The target is a bacterial transcriptional regulator of the Lrp/AsnC family.

Target sequence: MKTDHEAFEPDAIDLQILSILQEHGRIALTKLAEQVGLSAPSVIERVKKLEDLGVITGYHAAVDARKLGQDVTAFIGVSIGDPRTIGVFEETIQQLEDILECHHVTGEHTVLLKVKTHNTATLESLIRAIRMIDGVIRTETMVVLSTHTERTQICVNRSESPHEAGNGKRHRHASAKNLNADTKRA

Starting binder: MSPDEYQNIMERRLFDLFMQMKKNGVSKEEQAKILDRFHLNYPKIPREEFDAIAKEFTDYFDQ

Structure prediction before any mutation:
Amino acid sequence: MKTDHEAFEPDAIDLQILSILQEHGRIALTKLAEQVGLSAPSVIERVKKLEDLGVITGYHAAVDARKLGQDVTAFIGVSIGDPRTIGVFEETIQQLEDILECHHVTGEHTVLLKVKTHNTATLESLIRAIRMIDGVIRTETMVVLSTHTERTQICVNRSESPHEAGNGKRHRHASAKNLNADTKRA
Amino acid sequence: MSPDEYQNIMERRLFDLFMQMKKNGVSKEEQAKILDRFHLNYPKIPREEFDAIAKEFTDYFDQ
Repeated sequence: MKTDHEAFEPDAIDLQILSILQEHGRIALTKLAEQVGLSAPSVIERVKKLEDLGVITGYHAAVDARKLGQDVTAFIGVSIGDPRTIGVFEETIQQLEDILECHHVTGEHTVLLKVKTHNTATLESLIRAIRMIDGVIRTETMVVLSTHTERTQICVNRSESPHEAGNGKRHRHASAKNLNADTKRA
Repeated sequence: MSPDEYQNIMERRLFDLFMQMKKNGVSKEEQAKILDRFHLNYPKIPREEFDAIAKEFTDYFDQ
């Protein structure tokens, strides 16, 4: 089978569909079709293509963890001293359900974890379980005091799309450098 | 279930129905009967709206 990581090449309509579905995953497909300028069957065929290619990975409810009593969010940096133990670490982390994300990162730690637990006692228990995993030499925990933004939506940049409607790109490139350099360094 | 979710589900299943009818060479007379039975499963969609949607699908698949 030569399904080869062939590059997905979305057109402007595909990007519009992805933008709308990320916000309204259960939108009537007739309404989606009106917004993107296609017939409903044409939109369905495109949506099925995006699903089959794995660009759309699924449709899920968004749940407020605090309403379920998970009041503590934290990020845990984990330093692993022996690269031979990374596989065991990853397998063990996958079994810890309070861990929502596990990332291999650059910087001073090896792995960054996002976790949500009920309270500081359950956070302490989780940190202790992580420290017991073979190869872990250090952890650093950043407890979230408050969350301003938490989203899964992927921004699709219409200004880079070749299907830009009506030359919508104006030349107002407000350079961030101009704002940064203008007065404070002078 | 929201009205949009109800219609989304119906529209996806309707697309699959048309795929099957095309694959099996279903006559236009039988298509009409099949569509009538299909609509019975989605009573919250008014008949006029269902007919308009079904016509759009028919036109698409008749190409």

All structures and binding effects described here were computed, and none was measured.

The first candidate combined D4Q, E11S, F15L and E56R. On the binder's first helix, D4 had paired with target K31, E11 had hydrogen-bonded to target L29 and T30, and F15 had lain against target P41, I44, E45 and K48. On the third helix, E56 had contacted target S39, A40 and P41. Predicted affinity fell sharply, and no reliable binding mode emerged. Losing polar anchors and aromatic packing together may have been too much.

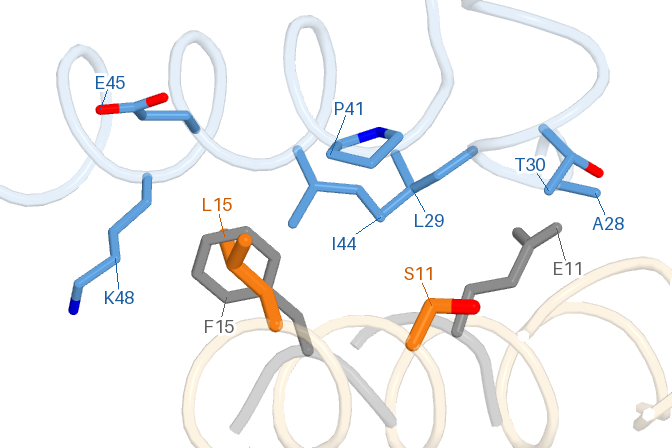
F15L and E11S near target L29, T30, P41 and I44, with old side chains gray, new ones orange and target residues blue. In every panel, a dashed line is a polar contact in that particular model; the discussion ignores those that don't recur across predictions.

Next came D4E, E5L, F57Y and Y60I. Binder D4 and E5 had formed salt bridges with target K31 and R26 respectively, while F57 and Y60 had shared target P41. The set was expected to hurt badly, and the starting design remained the incumbent. The binder could not be placed with confidence, so no single substitution could be blamed.

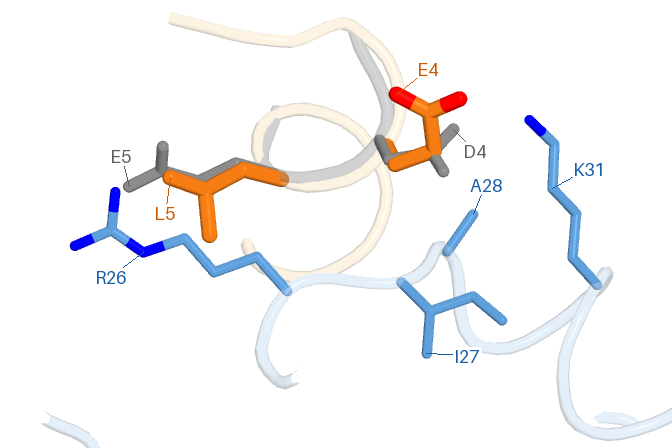
D4E and E5L, laid onto the earlier pose, beside target R26, I27 and K31.

The third candidate carried N8Q, P46S, E56D and Y60F. Binder N8 had hydrogen-bonded to the backbone of target I27, E56 to that of A40, and Y60 to target E45; P46 sat in a loop without lasting target contact. Predicted affinity rose, and all four were kept. Q8 additionally reached the backbone of target G25, D56 only grazed target P41, and F60 rested against target P41, S42 and E45. Glutamine's reach or the less polar ring might have contributed, but their effects were not separated.

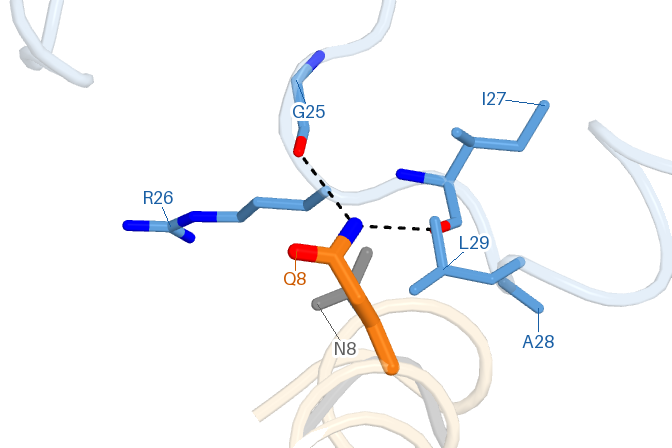
N8Q beside target G25, I27 and L29.

E11D shortened the binder glutamate that hydrogen-bonded to the backbone of target L29 and T30 and to the T30 side chain. It was expected to hurt and was dropped. Aspartate held on to L29 but lost T30, probably for lack of reach.

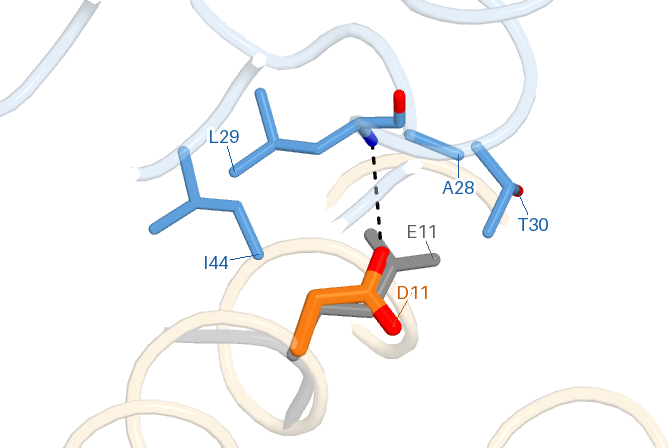
E11D beside target L29 and T30.

E11Q kept the length of that same glutamate while removing its charge. Predicted affinity fell against the incumbent. Q11 merely brushed target L29, A40 and I44, and binder D4 and E5 lost contacts too. A neutral amide was presumably a poorer partner than a carboxylate for the target's backbone NH groups, with little packing to offer in exchange.

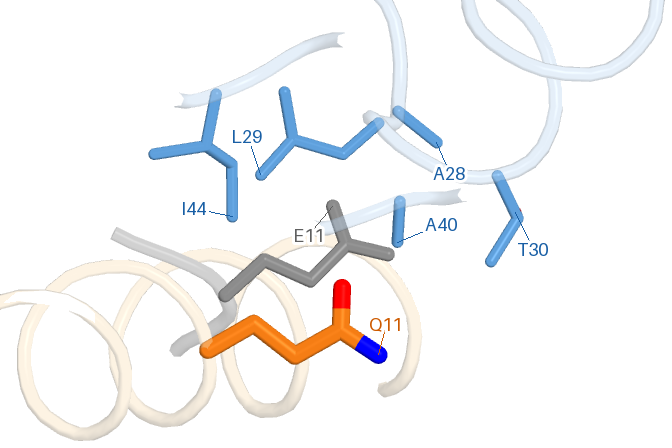
E11Q near target L29, T30, A40 and I44.

E11W put a large aromatic ring in place of the glutamate bonded to target L29 and T30. Predicted affinity rose, making this the incumbent. W11 lay across target L29, T30, A33 and A40. Nearby, binder D4 and Q7 gained contacts with target T30, while E5 lost its backbone bond to target R26. Broad nonpolar packing could apparently more than replace the glutamate's hydrogen bonds.

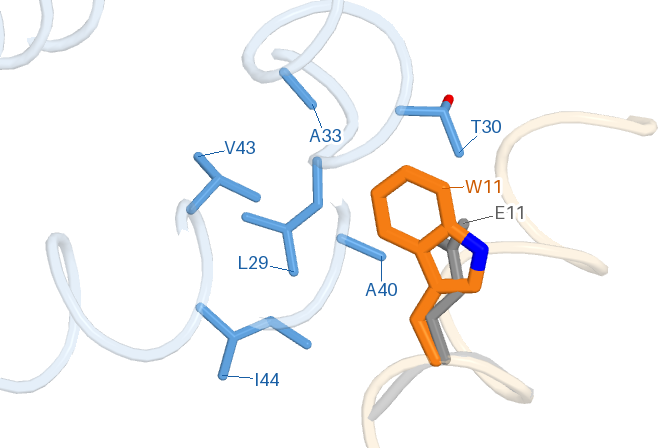
E11W, with the old binder laid onto the new pose, among target L29, T30, A33 and A40.

Q8N restored the original asparagine where glutamine now touched target A28 and bonded to the L29 backbone. Predicted affinity was essentially unchanged, and the incumbent stayed. N8 bonded to the backbones of target I27 and L29, and binder E5 and R12 regained salt bridges to target R26 and E51. Binder D4, however, let go of target T30 and K31, perhaps cancelling those gains.

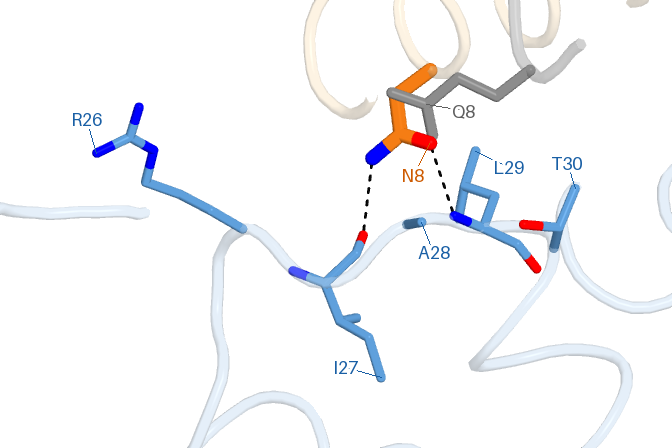
Q8N beside target I27, A28 and L29.

The same Q8N was then paired with M19E, at a first-helix methionine that had no persistent target contact. Together they were expected to help, and both were carried forward. The contacts shifted as with Q8N alone, and E19 lightly touched target K48. That comparison pointed to M19E, possibly through attraction to the lysine, although so faint a contact explained little.

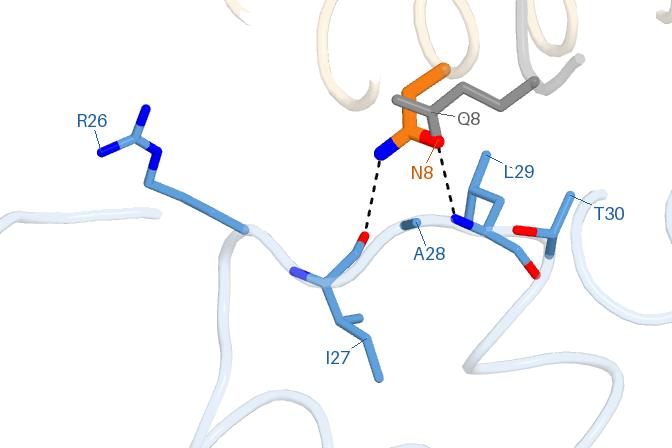
Q8N, in the paired candidate, near target I27, A28 and L29.

Another candidate brought together W11M, R12L, D16W and F60Y. Binder W11 had covered target L29, T30, A40 and I44; R12 and D16 had paired with target E51 and K48; and F60 had met target P41, S42 and E45. Predicted affinity fell, and the set was discarded. M11 and L12 both leaned on target L29, Y60 bonded to target E45, and W16 found no stable partner. The lost salt bridges were a plausible cost, though neither was tested alone.

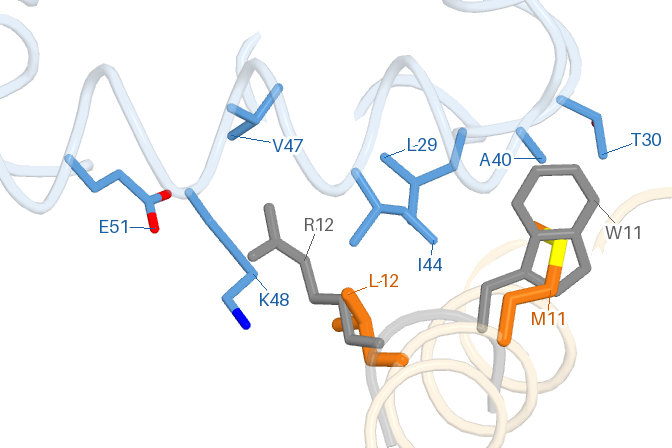
W11M and R12L near target L29, T30, I44 and E51.

E5D, E19L, F57W and F60L altered the binder's bridge to target R26, its glancing contact with target K48, and both rings on target P41. A steep fall in predicted affinity left the incumbent in place. No dependable complex was modelled; enlarging one ring while removing the other may have spoiled the fit around the proline.

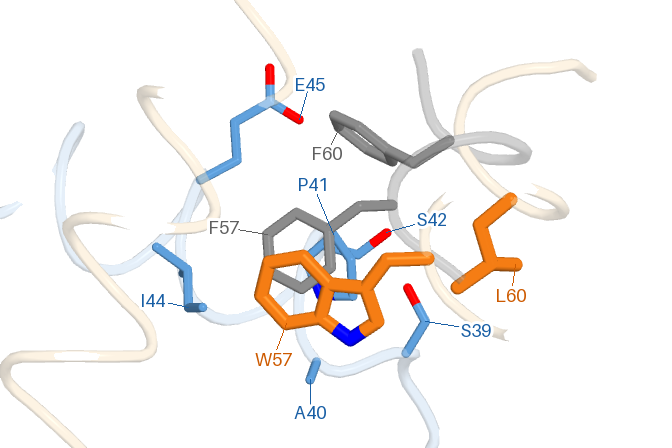
F57W and F60L around target P41, S42, I44 and E45.

E5K reversed the binder charge facing target R26, and the accompanying F57D replaced the ring on target P41 and I44. This pair was expected to hurt severely and was set aside. Without a trustworthy bound structure the cause was uncertain, but repulsion from the arginine and a carboxylate against nonpolar side chains were both likely penalties.

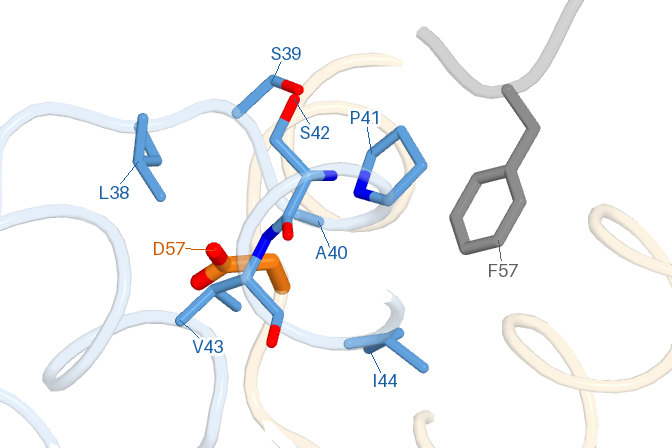
F57D, laid onto the earlier pose, near target P41 and I44.

F60Y alone returned a hydroxyl to the binder ring lying on target P41, S42 and E45. Predicted affinity fell, so phenylalanine stayed. Tyrosine preserved the packing and added a hydrogen bond to target E45, which perhaps did not repay the cost of stripping water from both groups. This suggested that Y60F had contributed to the third candidate's gain.

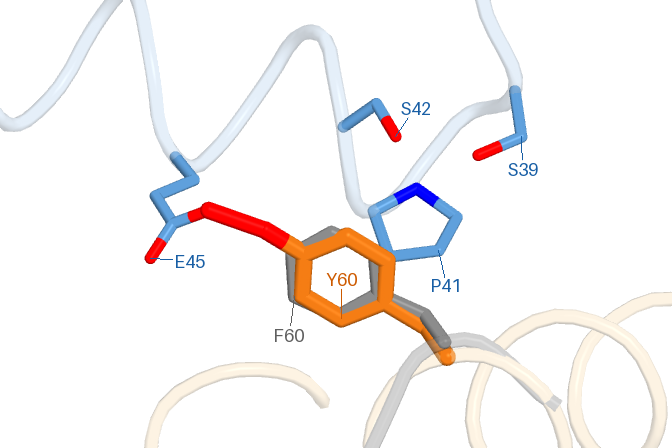
F60Y beside target P41, S42 and E45.

W11M was also tried by itself, replacing the indole on target L29, T30, A40 and I44. It raised predicted affinity and gave a new incumbent. M11 kept all those partners except A40, and its flexible chain may have settled more easily than the rigid ring. The earlier setback involving W11M therefore probably came from the accompanying substitutions.

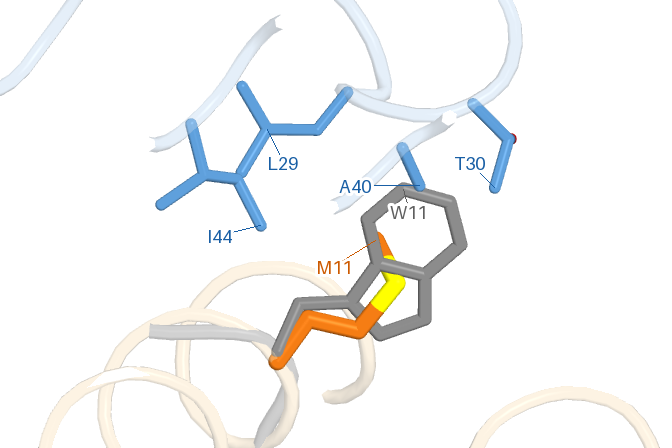
W11M among target L29, T30, A40 and I44.

F15N and D16Q placed amides where the binder had a ring on target P41, I44, E45 and K48 and a salt bridge to K48. Predicted affinity fell far below the incumbent's. N15 still touched target I44 and bonded to E45, but Q16 made no lasting contact, and binder E19 sat near the like charge of target E45. Small polar contacts seemed unable to replace the lost packing and charge pairing.

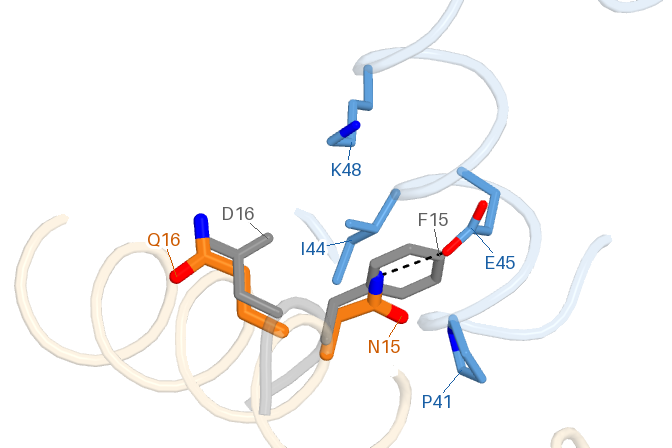
F15N and D16Q facing target P41, I44, E45 and K48.

F15D and D16Y exchanged the same ring for an acid and the partner of target K48 for an aromatic residue. They were expected to hurt greatly, and neither was kept. No convincing docking arrangement was found. An aspartate near target I44 and E45 would plausibly suffer both burial and repulsion, and tyrosine could not supply the salt bridge.

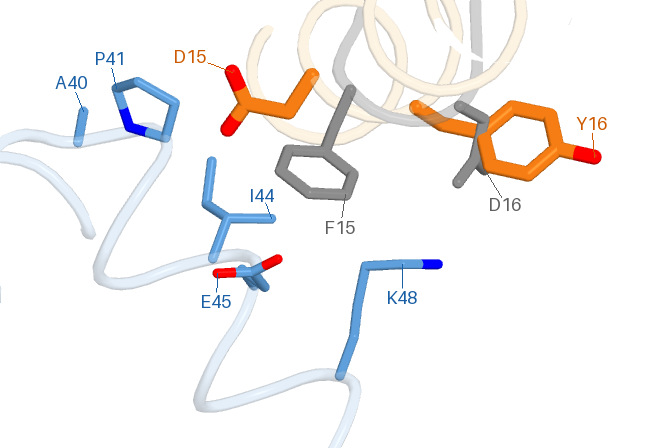
F15D and D16Y, laid onto the earlier pose, near target P41, I44, E45 and K48.

M11L introduced a branched side chain where methionine nestled against target L29, T30 and I44. Predicted affinity held about level, and methionine was retained. Leucine only skimmed the same residues, suggesting that nonpolar character mattered more here than an exact fit.

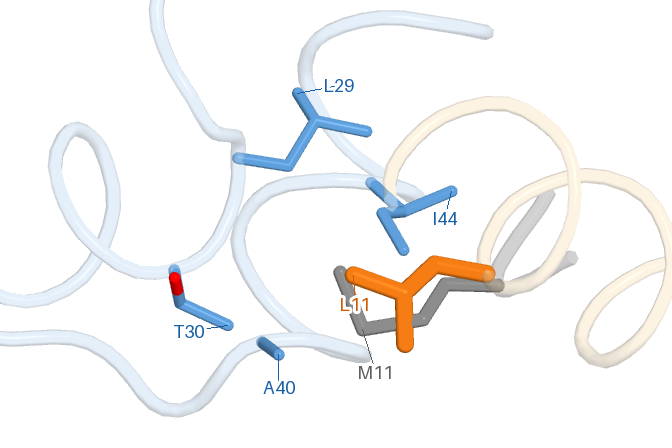
M11L beside target L29, T30 and I44.

The best design overall was the thirteenth candidate, with a predicted affinity far above the starting binder's and a confidently modelled interface. It carried E11M, M19E, P46S, E56D and Y60F, position 8 having returned to asparagine.

Final binder: MSPDEYQNIMMRRLFDLFEQMKKNGVSKEEQAKILDRFHLNYPKISREEFDAIAKDFTDFFDQ

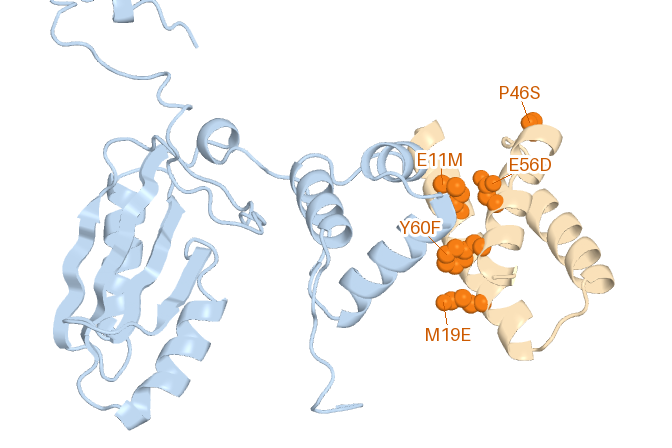
The whole final complex, with the target pale blue, the binder pale orange and side chains that differ from the start as orange spheres.

Against this target, the predictions favored a nonpolar core with polar partners around it. Binder F15, F57 and F60 gathered around target P41 and its helix, with phenylalanine preferred to tyrosine at position 60. Every candidate that replaced F15 or F57 fared far worse, though always alongside other substitutions. Position 11, facing target L29, T30 and I44, did best with methionine or leucine, followed by tryptophan and then glutamate; aspartate and glutamine were poorer still.

Around that core, the favored designs had an amide at position 8 to bond with the target backbone near I27 and L29, and binder E5, R12 and D16 opposite target R26, E51 and K48, although those salt bridges were never tested singly. Glutamate at position 19 also appeared useful. The predictions argued against putting small polar or charged residues in place of the core rings, giving up the complementary charges, or assuming that an added hydrogen bond must be a gain.